Nanobody swaps against an Immunity protein 45 domain

The target is a bacterial Immunity protein 45 domain-containing protein: MTWVKIKDYRRATLNAGTVFRFPAQVPFESIVDWMLMEDSISDSGFSLFCVSGYHSGQVELRLPAEAKTETNRSIMTRWVCENWQQWIYTHAKVSDVWIREGYSAPEVLPDKNALEN

The starting nanobody, numbered sequentially along its chain: EVQLVESGGGLVQPGGSLRLSCAASGFTSSDYIMAWFRQAPGKEREGVSGINTKRGSTYYADSVKGRFTISSDNAKNTVYLQMNSLRPEDTAVYYCARIPRGRERPVPENSYDYWGKGTLVTVSS

Computed backbone of the complex, before any changes:
């Protein structure tokens, strides 16, 4: 999967597993990855949690009901673009937000003789 | 009642050291990511350092890496910022904050969990 700017993303919906990458400020690292996840607590049924850096594993926000699609278990791409700075992260312009449709594991398990850094 | 009380600020010469303390009450600080912010006169607040005690991980702004060390003492419910090799540009009011998690509302203008009144650090010859 390749990264694409969210404004260039062609699908109208975002599914669980979508990763947002964007510039951030302390208390985050300078670039963070947040993943869209299903949850039963949020009004939309979805939350964003950090998958990068020292925030990794933290639920950052629970998305509101108006973010979800009416017919599918997914989030509206347009809602995210229109509400990014007000709802998701004020200090990153939506034009600096990249997405990919999932996290991919490498094709081989770690091997200390094969790893670089 | 949730409270964060910063202490340890003062006047110090360039190259000097100070240790800031953030005493937390009303919650268990190791359940949260805790951070230090600072604000110099006439400037916007900026992040300095953060700690995720449950993962054992820390973060530092580039301007303080190698000079500042964040740590915690969970038994005292206290987070520390050791500041070494201080420079005049480190002069600011330093704030301890609890980082929000699981937010359910839009980001309002003042959405950060800043607690307490801060502690002044002045680095001057």
């Amino acid at each position: 999967m390749t990264w694409v700017k969210i404004k260039d993303y062609r699908r109208a919906t975002l599914n669980a597993g979508t990763v947002f990458r964007f510039p951030a400020q302390v208390p985050f690292e300078s670039i963070v990855d947040w993943m869209l996840m299903e949850d039963s607590i949020s009004d939309s049924g979805f939350s964003l949690f950090c998958v990068s850096g020292y925030h990794s594993g933290q639920v950052e926000l629970r998305l509101p009901a108006e973010a979800k699609t009416e017919t599918n278990r997914s989030i509206m791409t347009r809602w995210v673009c229109e509400n990014w700075q007000q709802w998701i992260y004020t200090h990153a312009k939506v034009s600096d937000v990249w997405i990919r449709e999932g996290y991919s594991a490498p094709e081989v398990l770690p091997d200390k003789n094969a790893l670089e850094n | 009642e949730v409270q964060l009380v910063e202490s340890g600020g003062g006047l110090v010469q360039p190259g000097g050291s100070l240790r800031l303390s953030c005493a937390a009450s009303g919650f268990t600080s190791s359940d949260y990511i805790m951070a230090w912010f600072r604000q110099a006169p006439g400037k916007e607040r900026e992040g300095v350092s953060g700690i995720n005690t449950k993962r054992g991980s820390t973060y530092y702004a580039d301007s303080v890496k190698g000079r500042f060390t964040i740590s915690s003492d969970n038994a005292k419910n206290t987070v520390y910022l050791q500041m070494n090799s201080l420079r005049p540009e480190d002069t600011a009011v330093y704030y301890c904050a609890r980082i929000p998690r699981g937010r359910e509302r839009p980001v309002p203008e003042n959405s950060y969990d800043y607690w307490g009144k801060g502690t002044l650090v002045t680095v001057s010859s």

All structures and changes in binding described here come from prediction, not experiment.

The first step, N52D/S57T/V107T, gives a large predicted loss. In the starting design, our first reference, CDR2 residues N52 and S57 rest against target Y54, with N52 hydrogen bonding to its backbone. V107 in CDR3 packs and pairs backbones with target Q86. Aspartate lacks asparagine's amide donor, which could matter, but the variant cannot be placed reliably and no single swap can be blamed.

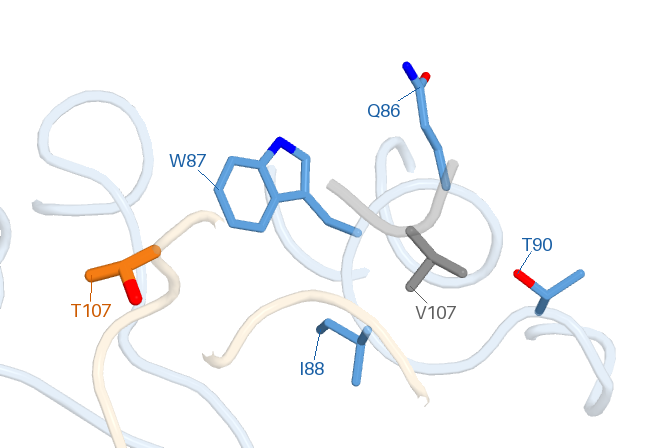
V107T, laid onto the earlier design's pose near Q86, W87, I88 and T90, with the old side chain gray, the new one orange and target residues blue. In every panel, a dashed line is a polar contact in that particular model; only those that persist from model to model count as bonds in the text.

With P100K in CDR3, predicted affinity falls. The proline only grazes target Q58 and E60, and the lysine finds no lasting partner, although binder F37 and S111 pick up target V26 and P27. The contacts do not explain the loss.

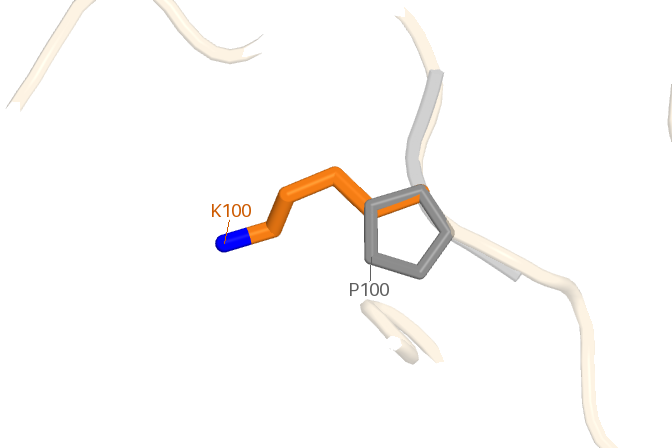
P100K, with no target residue near enough to be drawn.

Y59L/P100E/G102D leaves predicted binding about unchanged. In CDR2, leucine keeps the tyrosine's contacts with target V26, F28, E29 and Y54 and adds P27. E100 holds on to nothing, while D102 in CDR3 keeps the backbone bond to target V59, adds one to E60 and forms a salt bridge with R62. However, binder I33 loses its packing on target Y54, and N52 its backbone bond there. Gains and losses may cancel, and the starting design remains the reference.

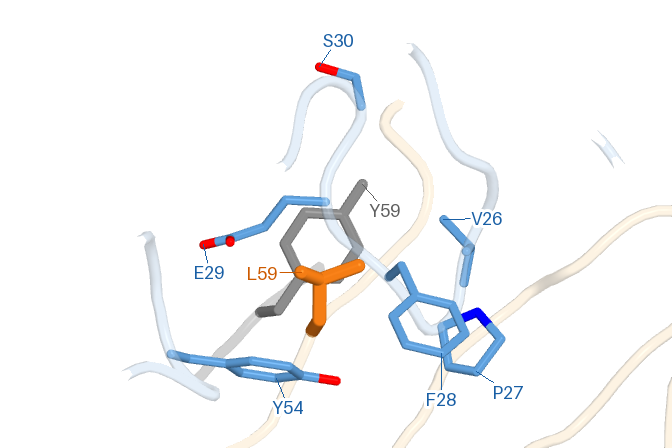
Y59L beside the target's V26 to S30 stretch and Y54.

G50L in CDR2 reduces predicted binding sharply. The glycine lies just within reach of target Y54, and with leucine there the complex has no dependable model. Probably there is no room for a bulky side chain so close to that ring.

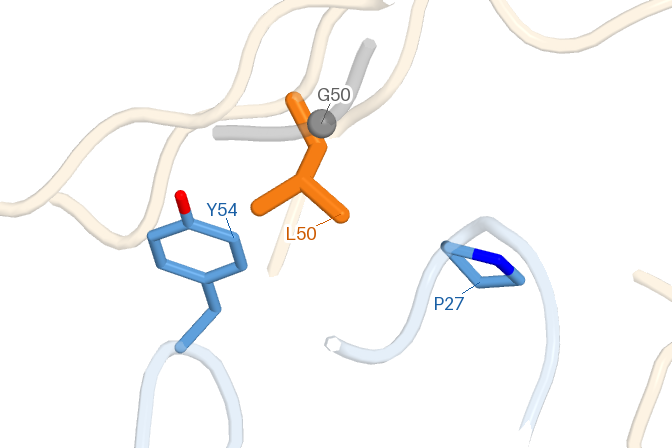
G50L with target P27 and Y54.

For T58K/R103L, the predicted loss is large. T58 in CDR2 is marginal to the interface, but R103 in CDR3 pairs backbones with target E60 and R62, lies against L61 and hydrogen bonds to the backbone of W87 and I88. Leucine has no side-chain donors, making it the likelier culprit, though the swaps come together and the variant's placement is uncertain.

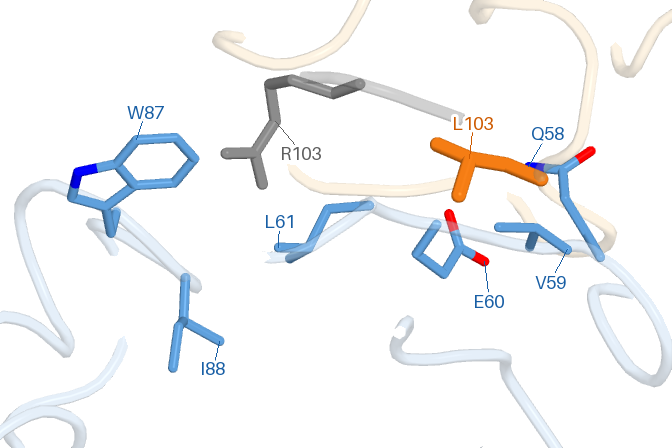
R103L, laid onto the earlier design's pose, with target Q58 to L61, W87 and I88.

Predicted affinity falls steeply with R101M/G102Q/R105I, all in CDR3. In the reference, R101 leans on target Q58, the G102 backbone bonds to V59 and R62, and R105 brushes W87. No convincing complex emerges, so the cause stays open. Position 102 has already accepted aspartate, so merely having a side chain there is an unlikely explanation.

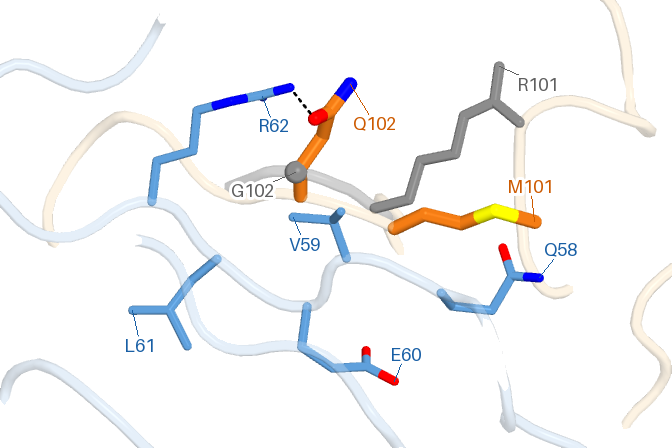
G102Q and R101M alongside target Q58 to R62.

I51L in CDR2 makes no real difference to predicted binding. Both isomers only skim target Y54, so this conservative swap has little to alter, and it is not kept.

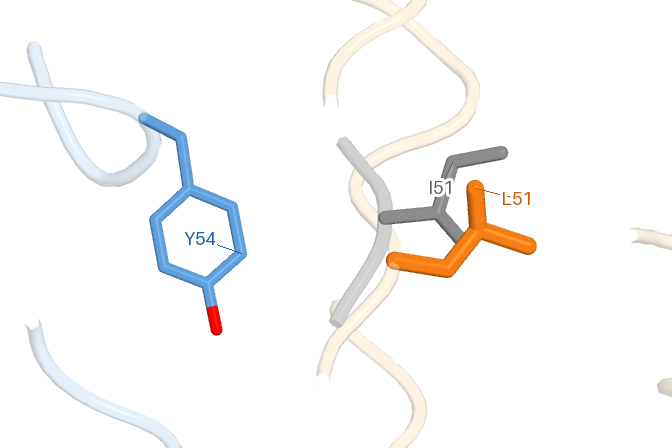
I51L near target Y54.

Y59H brings a predicted gain. The tyrosine spreads over target V26, F28, E29 and Y54, whereas the smaller histidine stays on E29 and Y54 and hydrogen bonds to the backbone of F28. A ring nitrogen suits the polar main chain of this loop, and that bond plausibly outweighs the packing given up. This variant becomes the reference.

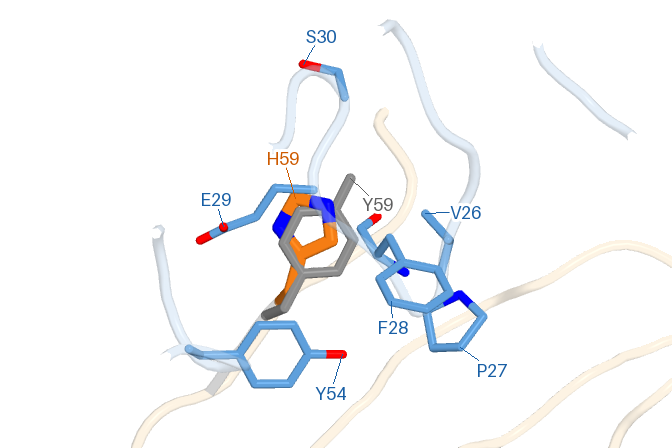
Y59H with target V26 to S30 and Y54.

Predicted binding is improved by N52Q/R105G. Glutamine gives up the asparagine's bond to the target Y54 backbone, and G105, like the arginine, sits only at the fringe of W87, now also near L61. The contacts offer no clear reason for the gain. Glycine may let CDR3 bend more comfortably, but neither swap is tested alone. Both are carried forward.

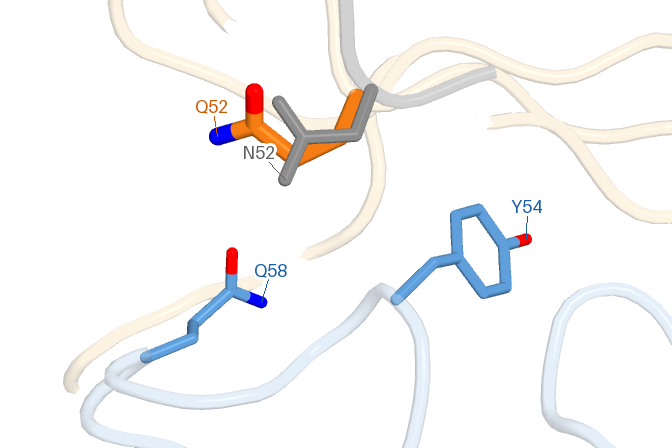
N52Q beside target Y54 and Q58.

Q52N/I99Y/N110R raises predicted affinity. The restored N52 regains its bond and packing at target Y54. In CDR3, I99 touches only target P27, whereas tyrosine reaches F28, H55 and E60 and hydrogen bonds to E60, a natural fit for an aromatic ring with a polar tip. Position 110, also in CDR3, stays free of stable contacts. Binder A61 now meets target V26, while R101 lets go of Q58. The tyrosine is an attractive explanation, though not an isolated one, and all three swaps enter the reference.

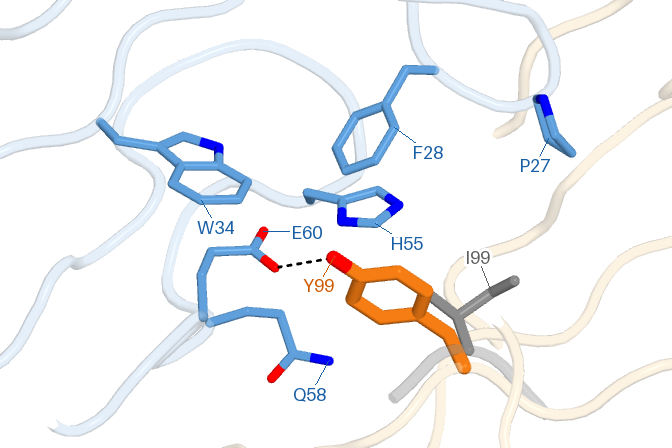
I99Y among target P27, F28, W34, H55, Q58 and E60.

R103N on its own produces a large predicted loss. Asparagine still pairs backbones with target R62, lies on L61 and even adds bonds to E60. But the bonds to the backbone of W87 and I88 disappear, and binder V107 stops packing on target Q86. Arginine's length and guanidinium group seem to tie the target's strand and helix together through CDR3, which neither asparagine nor the earlier leucine could do.

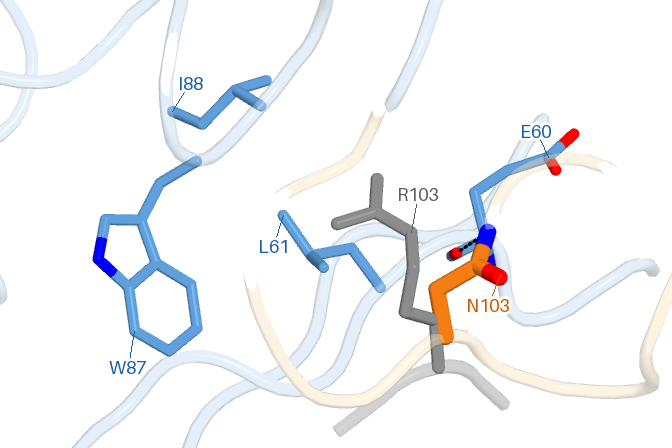
R103N with target E60, L61, W87 and I88.

With H59Y/Y99I/V107T, predicted binding is greatly reduced. Y59 exchanges the bond to the target F28 backbone for one to S30, and I99 retreats to P27, abandoning F28, H55 and E60. T107 adds bonds to the backbone of target Q85 and Q86, but trades valine's packing on Q86 and W87 for T90. The extra hydrogen bonds do not rescue the combination, and undoing the earlier changes at 59 and 99 probably accounts for part of the loss.

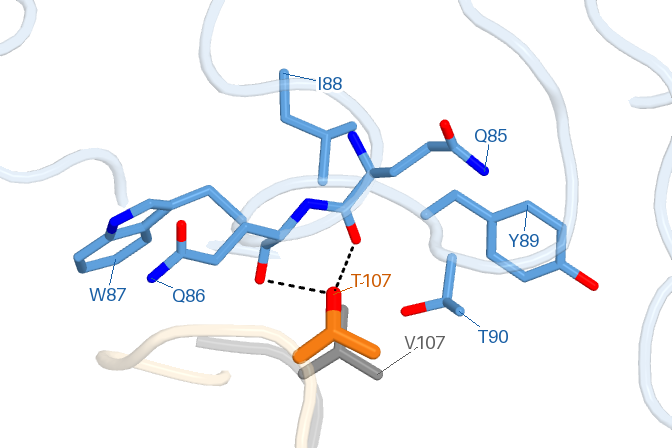
V107T beside target Q85 to T90.

Predicted affinity drops with S57T/E104D. S57 rests on target Y54 and E104, in CDR3, on R62, and both replacements keep only a glancing touch. Threonine's branch may sit poorly against the ring, or aspartate may be ill shaped to lie along the arginine. The pair does not tell us which.

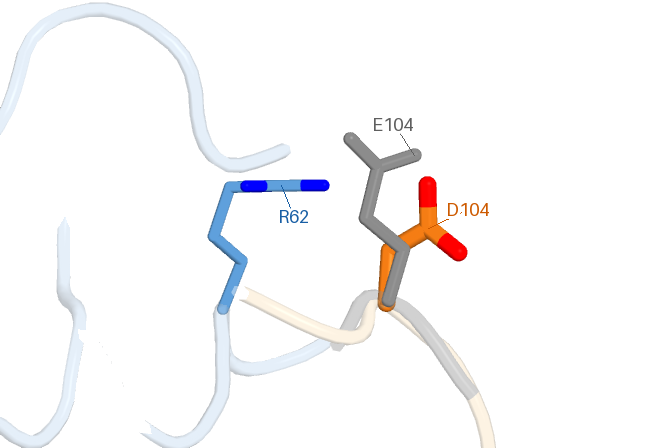
E104D with target R62.

Y99I/E104D/P106R gives a heavy predicted loss. Isoleucine again reaches only target P27, and D104 leaves R62. In CDR3, R106 keeps the proline's contacts with target Q86 and W87, though it lacks the ring's rigidity. Binder A35, H59 and A61 also lose packing on the target's V26 to F28 loop. This fits an important role for Y99 without isolating it.

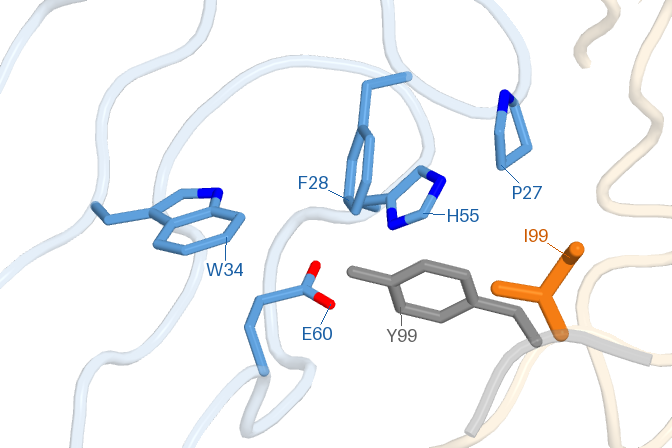
Y99I among target P27, F28, W34, H55 and E60.

Predicted binding is reduced by I33V/Y112F. In CDR1, the shorter valine keeps target Y54 and H55 but no longer reaches Q58. In CDR3, phenylalanine keeps target P27 and adds F28. The lost reach at 33 may be responsible, although the missing hydroxyl at 112 cannot be excluded.

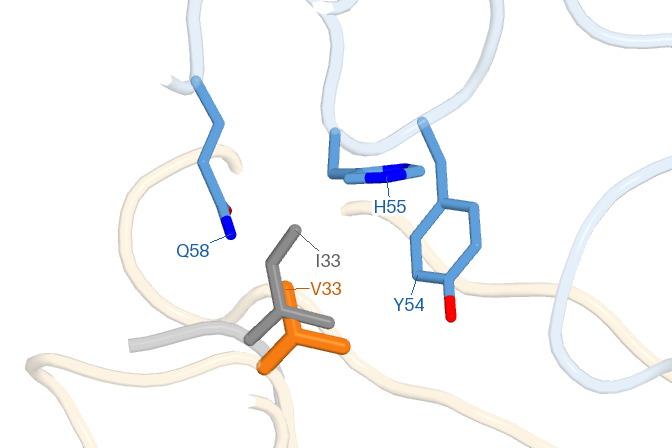
I33V with target Y54, H55 and Q58.

E104T leaves predicted affinity essentially level. Threonine lies against target R62 as glutamate does, while the aspartate variants lose most or all of that contact. Packing therefore seems to count for more here than negative charge. The reference is unchanged.

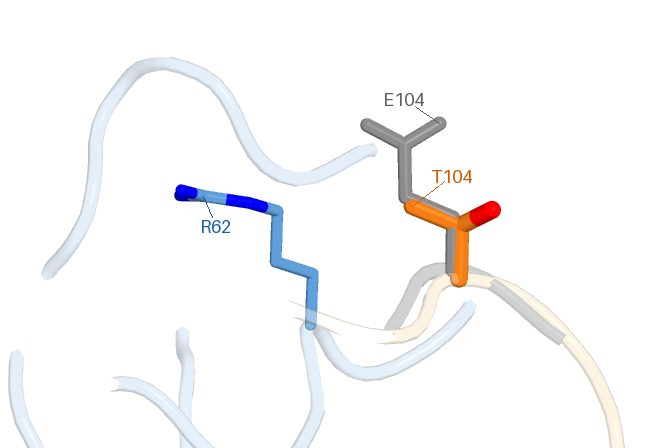
E104T with target R62.

The best design overall carries Y59H/I99Y/R105G/N110R, with a large predicted gain over the start and a confidently modelled interface: EVQLVESGGGLVQPGGSLRLSCAASGFTSSDYIMAWFRQAPGKEREGVSGINTKRGSTHYADSVKGRFTISSDNAKNTVYLQMNSLRPEDTAVYYCARYPRGREGPVPERSYDYWGKGTLVTVSS

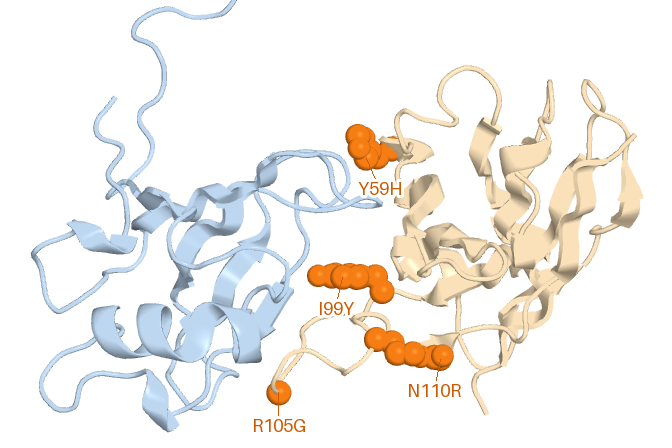
The whole final complex, target pale blue and binder pale orange, with side chains that differ from the start as orange spheres.

For this target, the predictions favor a CDR3 that pairs its backbone with the V59 to R62 strand and reaches across to the Q85 to I88 helix. The clearest requirement is arginine at binder 103, long enough to bond to the target's W87 and I88 backbone, with P106 and V107 packing nearby. Histidine is preferred at binder 59, where it bonds to the target F28 backbone. On the evidence of combined swaps, so is tyrosine at 99, spanning target F28, H55 and E60. Around target Y54, the favored arrangement is glycine at binder 50, isoleucine at 33, serine at 57 and an amide at 52. Binder 104 appears to need contact with target R62 but not a charge, and G105 and R110 come along with predicted gains without a demonstrated role of their own.

The predictions argue against bulk at binder 50, a short side chain at 103 and lysine at 100. Aspartate at 104 and threonine at 57 or 107 also deserve caution, though they appear only in combinations.